Designing a minibinder against human butyrophilin subfamily 1 member A1, Ig-like V-type domain

Target sequence: PHISMQVQENGEICLECTSVGWYPEPQVQWRTSKGEKFPSTSESRNPDEEGLFTVAASVIIRDTSAKNVSCYIQNLLLGQEKKVEIS

Starting binder sequence: SEIEEVIDEIEKKLRKVKDRAPDDIIEALENILAILKKLSDDDDGDGDEKAELKEDAIKIGRKLIPKLEKALS

In silico complex, binder last:
């Protein structure tokens, strides 16, 4: 999984989390370092030609606490997750 | 069974070529292998939903095997 950060023209921060090769469709969850969960602003899940899913999820954060946010991508069938964070 | 045959083929291919293949393909095969094993073990009395999931996982595994072989040629 990959995560990126871009400062928007209005000063807000956009975090984008992407990952490839998932089956079945993964779930995305954003969490603060304190464990607070919040939804994506935008998500997409698109299968490739083999049927594996690529996920892309974004959040818009209006303060400077973006470095305290992590993206979790979860395979609910296997009960597994992968974490990616800004560092 | 068909699912067991696909599992065995994926395991054999991964053992032979894991160090030489692109990481993305290896990760995809390992992921689908775990899914196939899970579905093979949980096959008791399930409805059409799990049968469809199993069929789709088998198709994905069968598509990835030649992709692995092509990446090594």
């Amino acid at each position: 999984p990959h995560i990126s950060m871009q400062v928007q023209e209005n000063g807000e921060i956009c975090l984008e989390c992407t990952s490839v090769g998932w089956y079945p469709e993964p779930q995305v969850q954003w969490r603060t370092s304190k464990g607070e969960k919040f939804p994506s602003t935008s998500e997409s899940r698109n299968p490739d030609e083999e049927g594996l899913f690529t996920v892309a999820a974004s959040v818009i954060i209006r303060d400077t606490s973006a470095k305290n946010v992590s993206c979790y991508i979860q395979n609910l069938l296997l009960g597994q997750e992968k974490k990616v964070e800004i560092s | 069974s068909e699912i067991e045959e696909v599992i065995d083929e994926i395991e054999k291919k991964l053992r032979k070529v894991k160090d030489r293949a692109p990481d993305d393909i290896i990760e995809a095969l390992e992921n689908i292998l775990a899914i196939l094993k899970k579905l093979s073990d949980d096959d008791d009395g399930d409805g059409d939903e799990k049968a469809e999931l199993k069929e789709d996982a088998i198709k994905i595994g069968r598509k990835l095997i030649p992709k692995l072989e092509k990446a090594l040629s």

None of these binders has been made or tested, so every structure and binding effect here is a prediction.

The first candidate gives the binder histidine in place of Asp19, valine in place of Ile35 and tyrosine in place of Lys38. The modelled interface improves, and this design becomes the incumbent, the best so far. On helix 2, the smaller Val35 keeps the target's Tyr23 and Leu78 but lets go of its Leu77. Tyr38, like the lysine, lies against both leucines, and its ring plausibly suits their nonpolar surface. His19 sits in a loop with no steady contact. No single mutation can be credited.

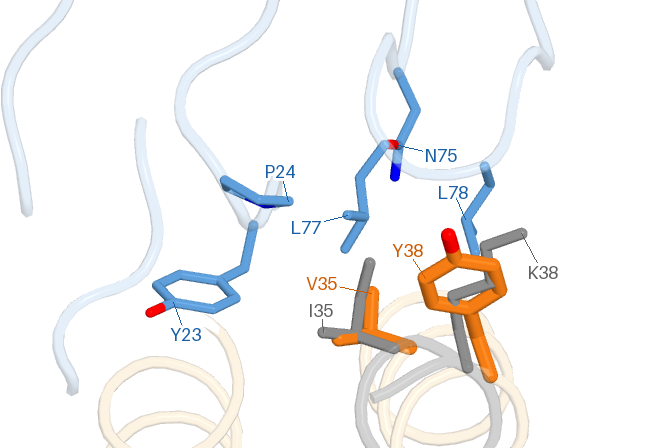
Valine in place of Ile35 and tyrosine in place of Lys38 near target Tyr23, Leu77 and Leu78, with old side chains gray, new ones orange and target residues blue. Only one of the repeated predictions is pictured each time, with dashes for its possible hydrogen bonds; the text goes by what most predictions agree on, which may be fewer bonds.

With glutamate in place of Asp24, leucine in place of Val35 and lysine in place of Leu53, computed binding goes down. Glu24 still meets target Val20, and Leu35 even regains target Leu77. On helix 3, however, position 53 shifts from the target's Tyr23 to its Pro24. Trading a hydrophobic neighbour of that ring for a charge may be the cost.

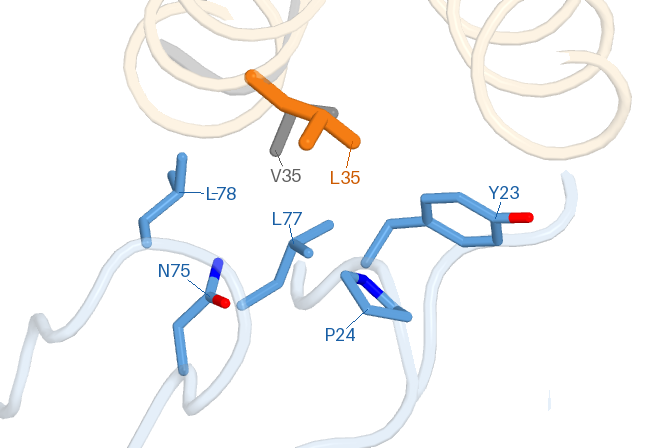
Leucine in place of Val35, beside target Tyr23, Leu77 and Leu78.

A candidate with valine in place of Ala28, methionine in place of Leu53, glutamate in place of Ala57 and valine in place of Ile60 ranks far lower. It cannot be placed reliably on the target, so its contacts are unknown. In the incumbent, Ile60 on helix 3 spans target Tyr23, Gly51 and Leu52, and Leu53 and Ala57 also border that tyrosine. Shortening Ile60 while adding a charge nearby could spoil the fit.

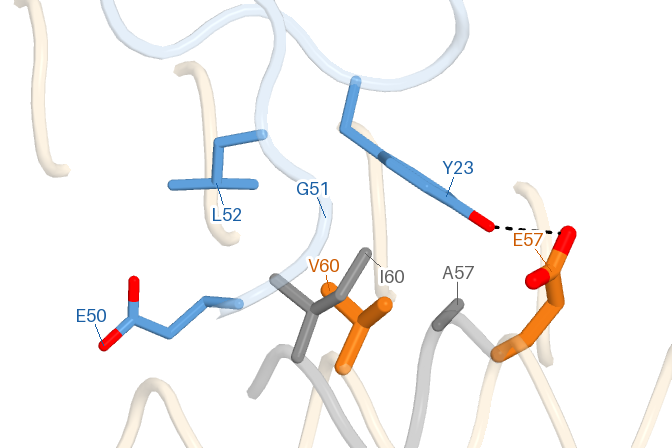
Valine in place of Ile60 and glutamate in place of Ala57, with target Tyr23, Gly51 and Leu52.

Putting tyrosine in place of Asn31, methionine in place of Ala34 and tyrosine in place of Val35 is predicted to weaken binding greatly. Asn31 hydrogen-bonds to the target's Asn75 and to its backbone at Gly21 and Tyr23. Tyr31 gives up those bonds and rests against target Trp22 and Gln80. Met34 and Tyr35 both reach more of the target, but extra bulk on helix 2 seems a poor substitute for well-placed hydrogen bonds.

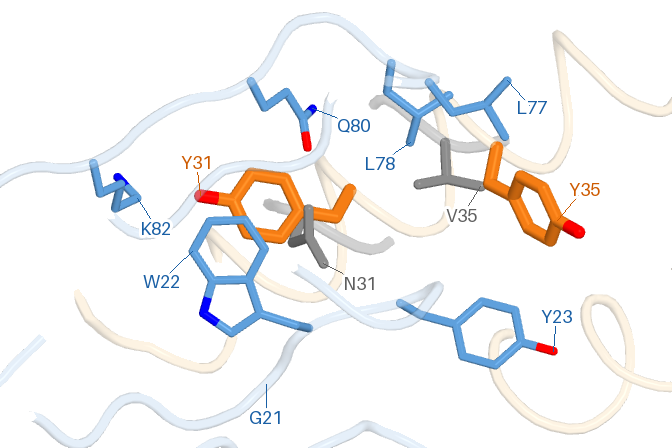
Tyrosine in place of both Val35 and Asn31, with target Trp22, Tyr23, Leu77, Leu78 and Gln80.

The next candidate has methionine in place of Ile32, leucine in place of Lys63, isoleucine in place of Leu64 and tyrosine in place of Lys67. The modelled interface deteriorates. Met32 and Ile64 keep their target partners, Tyr23 and Leu52. Helix 3, though, loses both positive charges beside target Glu50, and with them the Lys67 salt bridge, which is a likely cause. The binder's Asn31 also drops its bond to target Gly21.

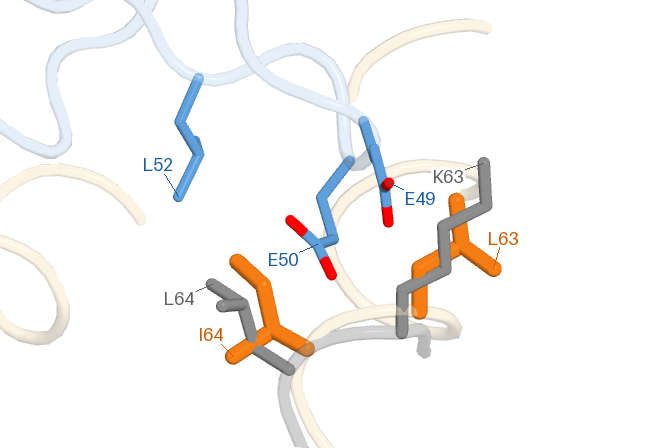
Leucine in place of Lys63 and isoleucine in place of Leu64, near target Glu49, Glu50 and Leu52.

Proline in place of Asp8, asparagine in place of Asp56 and arginine in place of Lys67 leave computed binding about the same, and the incumbent stays. Arg67 preserves the charge and the salt bridge to target Glu50. Asn56 settles more firmly against target Tyr23, while position 8, on helix 1, has no lasting contact.

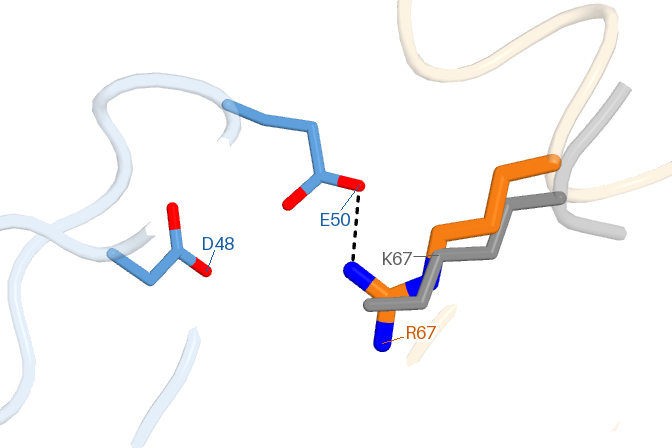
Arginine in place of Lys67, with target Asp48 and Glu50.

With glycine in place of Ala28, glycine in place of Asp43 and arginine in place of Lys67, the ranking hardly moves, so none is kept. Position 28 on helix 2 only grazes target Gly21 and Leu52 with either residue, and loop position 43 stays off the interface. Arginine again pairs with target Glu50.

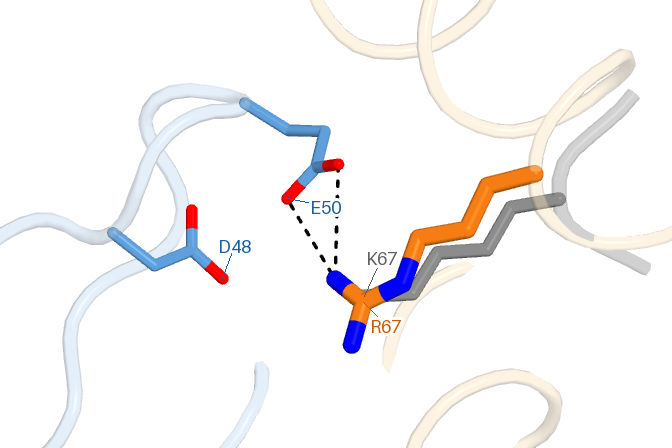
Target Asp48 and Glu50 alongside arginine in place of Lys67.

A candidate carrying threonine in place of Val35, arginine in place of Lys63 and arginine in place of Lys67 ranks lower. Both arginines stay on target Glu50, and Arg63 adds a bond to its backbone. Thr35 hydrogen-bonds to the backbone of target Tyr23 but gives up valine's nonpolar contact with that residue and with target Leu78. Threonine is about the size of valine, so its polarity may be the drawback.

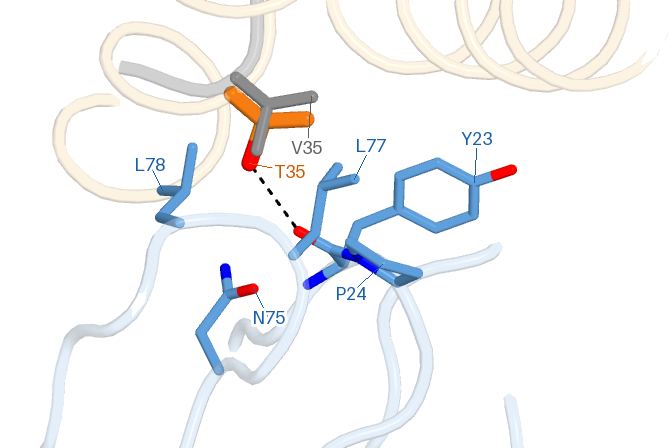
Threonine in place of Val35, among target Tyr23, Asn75, Leu77 and Leu78.

Glycine in place of Ala28, valine in place of Ile32 and lysine in place of Tyr38 make little difference to predicted binding, and the incumbent holds. Val32 falls short of target Tyr23, while the binder's Ala34 and Val35 pick up target Leu78 and Leu77 respectively, perhaps compensating. Lys38 covers both leucines as tyrosine does, which suggests that a long aliphatic stem can serve here too.

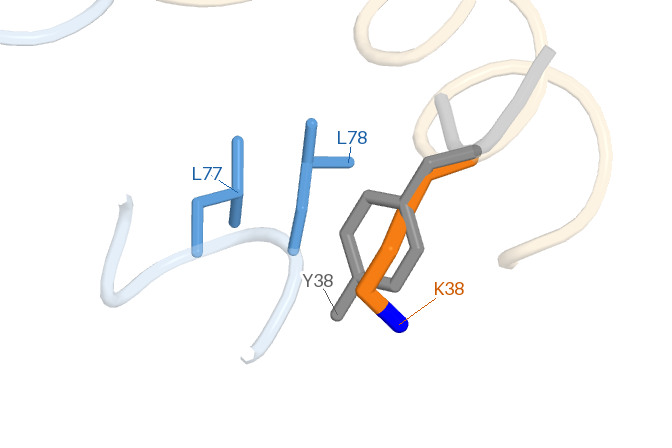
Lysine in place of Tyr38, against target Leu77 and Leu78.

With phenylalanine in place of Ile25, glycine in place of Ala34 and arginine in place of Lys59, computed binding goes up, and this candidate takes over as the incumbent. The mutated residues do not explain it directly: Gly34 only brushes target Leu78, and the others have no steady contact. Helix 2 may sit slightly differently, since its Glu27 now forms a salt bridge with target Lys82, Ala28 meets target Gly21 and Val35 reaches target Leu77. Asn31 loses its bond to target Gly21.

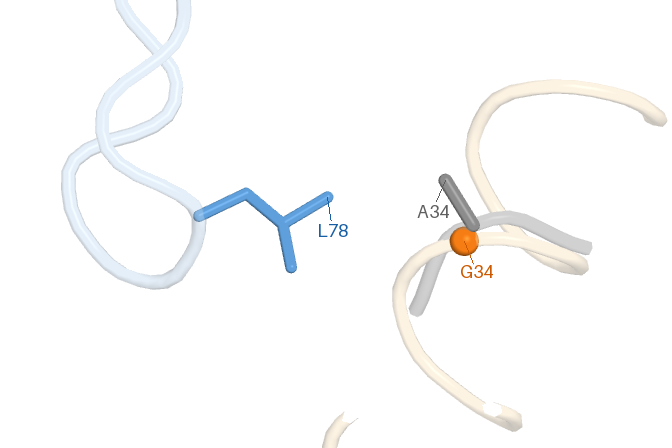
Glycine in place of Ala34, next to target Leu78.

The modelled interface deteriorates sharply with serine in place of Asp24, glutamate in place of Ala57 and glutamine in place of Lys63. Ser24 largely withdraws from target Val20, and Gln63 still touches target Glu50 but offers it no charge. Glu57 hydrogen-bonds to target Tyr23, while the binder's Leu53 and Asp56 lose their hold on it. Both candidates with Glu57 fare badly, suggesting that it intrudes here, though neither isolates it.

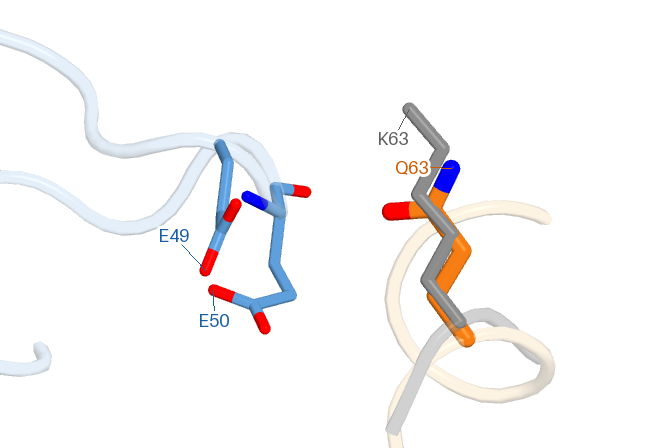
Glutamine in place of Lys63, near target Glu49 and Glu50.

Combining proline in place of Asp8, glycine in place of Ala28 and arginine in place of Lys67 is predicted to weaken binding. All three appeared in neutral candidates earlier, but this incumbent may have more to lose. Its Ala28 rests on target Gly21, which glycine only skims, and its Lys67 pairs with target Glu49 as well as Glu50, whereas arginine keeps just Glu50. Proline and glycine can also destabilize helices.

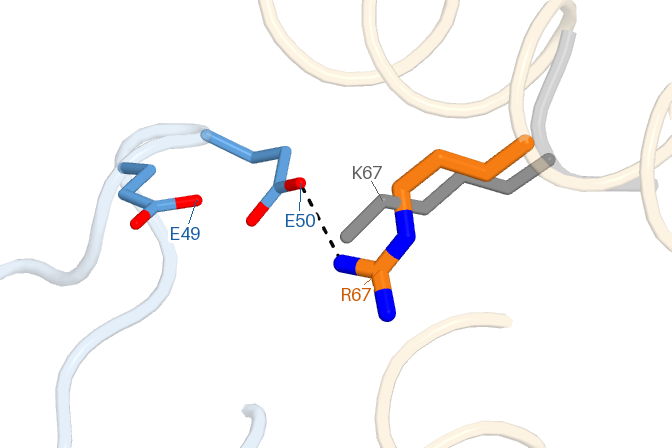
Arginine in place of Lys67, with target Glu49 and Glu50.

A candidate with arginine in place of Glu5, leucine in place of Ile32, serine in place of Ala57 and isoleucine in place of Ala71 ranks higher and becomes the incumbent. Leu32 maintains contact with target Tyr23 from helix 2, and Ser57 closes on it from helix 3, where alanine scarcely reached. The binder's Asn31 regains its hydrogen bond to target Asn75. Arg5 and Ile71 make no steady contact, so a snugger fit around the tyrosine is a plausible reason.

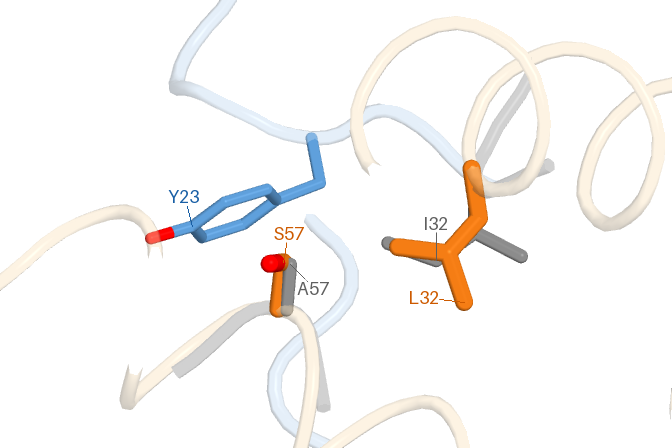
Leucine in place of Ile32 and serine in place of Ala57, around target Tyr23.

Computed binding is essentially unchanged by glycine in place of Asp43, arginine in place of Lys67 and asparagine in place of Ser73, and they are dropped. Positions 43 and 73 lie in loops off the interface. Arg67 lies less closely against target Glu50 but retains the salt bridge, which seems to be enough.

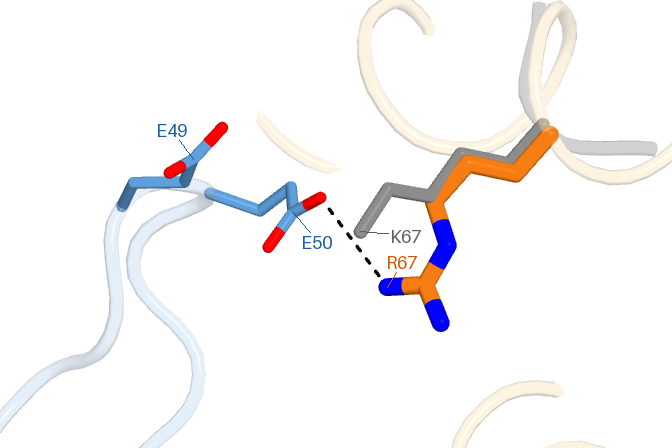
Arginine in place of Lys67, beside target Glu49 and Glu50.

With tyrosine in place of Ala28, lysine in place of Ile60 and asparagine in place of Lys63, computed binding goes down steeply. Tyr28 reaches target Tyr23, Leu52 and the Glu50 backbone, but Lys60 loses that leucine and Asn63 leaves the target's glutamates altogether. The binder's Asp24, Asn31 and Val35 also part from target Val20, Asn75 and Leu77 respectively. A large ring and a charge in this nonpolar region probably push the binder into a different position.

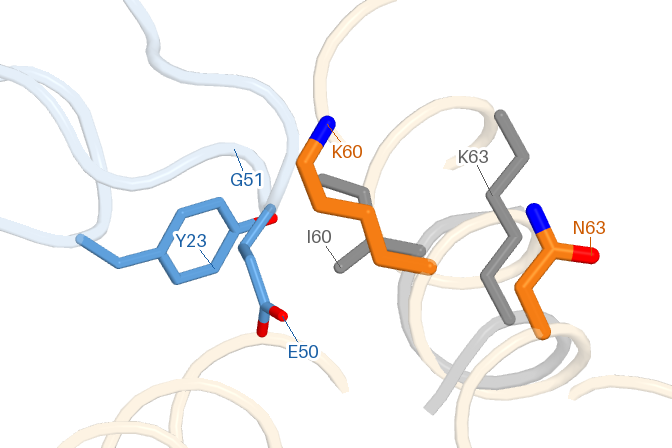
Lysine in place of Ile60 and asparagine in place of Lys63 near target Tyr23, Glu50 and Gly51, with the old binder laid onto the new pose.

Arginine in place of Lys16, glycine in place of Asp43 and arginine in place of Lys67 give a candidate that ranks level with the incumbent and does not replace it. Neither position 16, on helix 1, nor position 43 engages the target, and the salt bridge to target Glu50 persists.

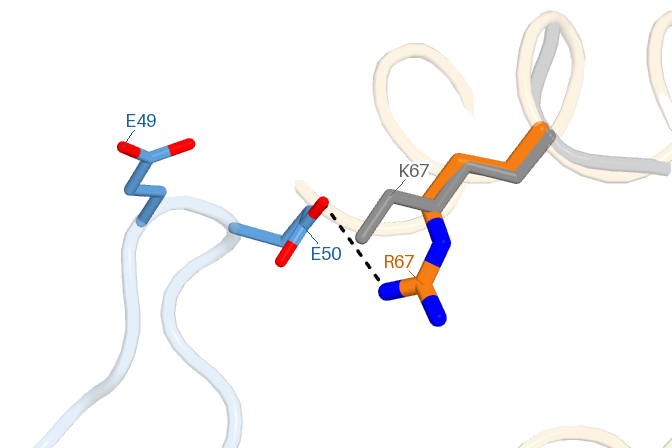
Target Glu49 and Glu50 with arginine in place of Lys67.

A candidate with aspartate in place of Leu32, aspartate in place of Val35, isoleucine in place of Leu53 and glutamate in place of Lys67 ranks far lower. No dependable binding arrangement emerges. Judging from the incumbent, the aspartates would bury charge against target Tyr23 and, at position 35, against target Leu77 and Leu78. Glu67 would face the like charge of target Glu50.

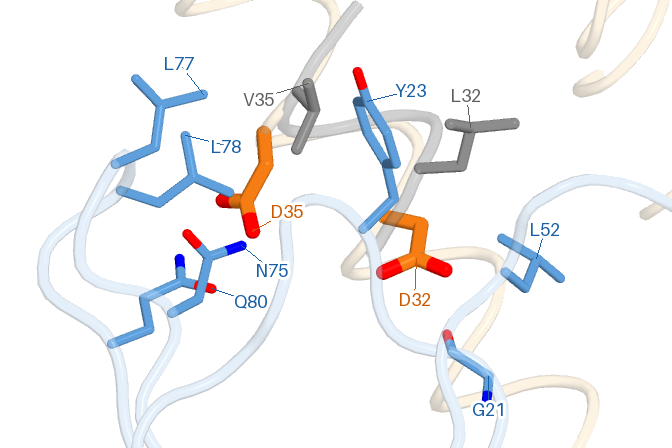
Aspartate in place of both Val35 and Leu32, laid onto the earlier design's pose with target Tyr23, Leu77 and Leu78.

Threonine in place of Val35, glutamine in place of Tyr38, arginine in place of Ile60 and glutamate in place of Lys67 are predicted to weaken binding severely. Again the binder's position is too uncertain to read contacts from. Thr35 and Gln38 would bring polar groups to the target's Leu77 and Leu78, Arg60 would put a charge by its Tyr23 and Leu52, and Glu67 would turn a salt bridge into repulsion. Any of these could contribute.

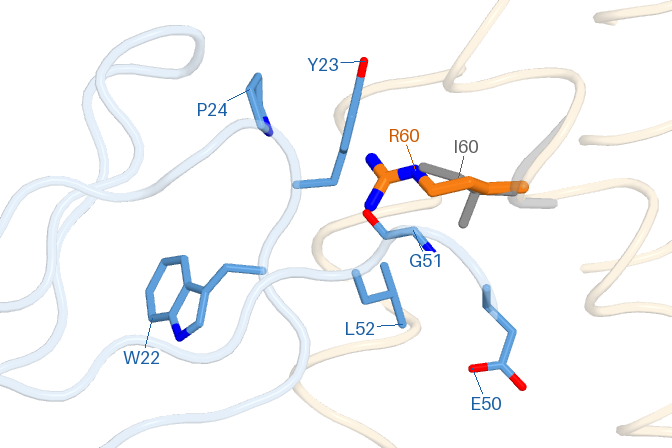
Arginine in place of Ile60, laid onto the earlier design's pose with target Tyr23, Gly51 and Leu52.

The best design is the incumbent that introduced Leu32 and Ser57. It also carries Arg5, His19, Phe25, Gly34, Val35, Tyr38, Arg59 and Ile71. It ranks far above the start, and its interface is predicted with confidence.

Final binder sequence: SEIERVIDEIEKKLRKVKHRAPDDFIEALENLLGVLKYLSDDDDGDGDEKAELKEDSIRIGRKLIPKLEKILS

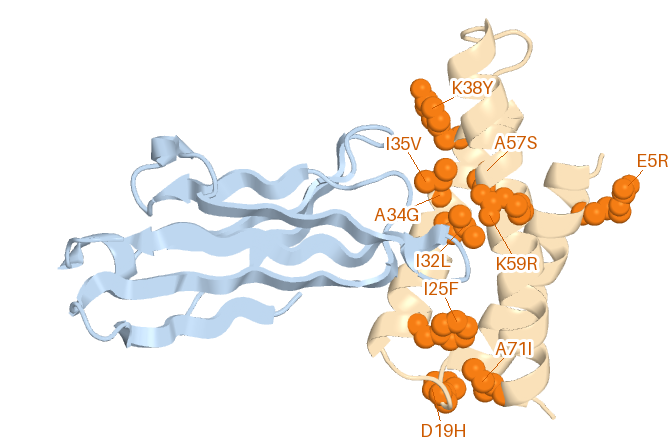
The whole final complex, with the target pale blue, the binder pale orange and side chains that differ from the start as orange spheres.

The predictions favor a binder that surrounds the target's Tyr23 from helices 2 and 3. Medium-sized hydrophobic residues do most of this, as Leu32, Val35, Leu53 and Ile60, helped by a small Ser57 and a hydrogen bond from Asp56. Val35 and a long or aromatic side chain at 38 cover target Leu77 and Leu78, while Ile60 and Leu64 cover target Leu52. Ala28 fits against target Gly21, and Asp24 rests on target Val20.

The favored polar contacts are Asn31 bonding to the target's Asn75 and Tyr23 backbone, Glu27 pairing with target Lys82, and positive charges at 63 and 67 facing target Glu49 and Glu50. Arginine at 67 is usually tolerated but shows no advantage over lysine. Because mutations came in groups, the warnings are inferences: the predictions disfavor charge at 32, 35, 53, 57 or 60, threonine at 35, large rings at 28, 31 or 35, and loss of the positive charges beside the target's glutamates.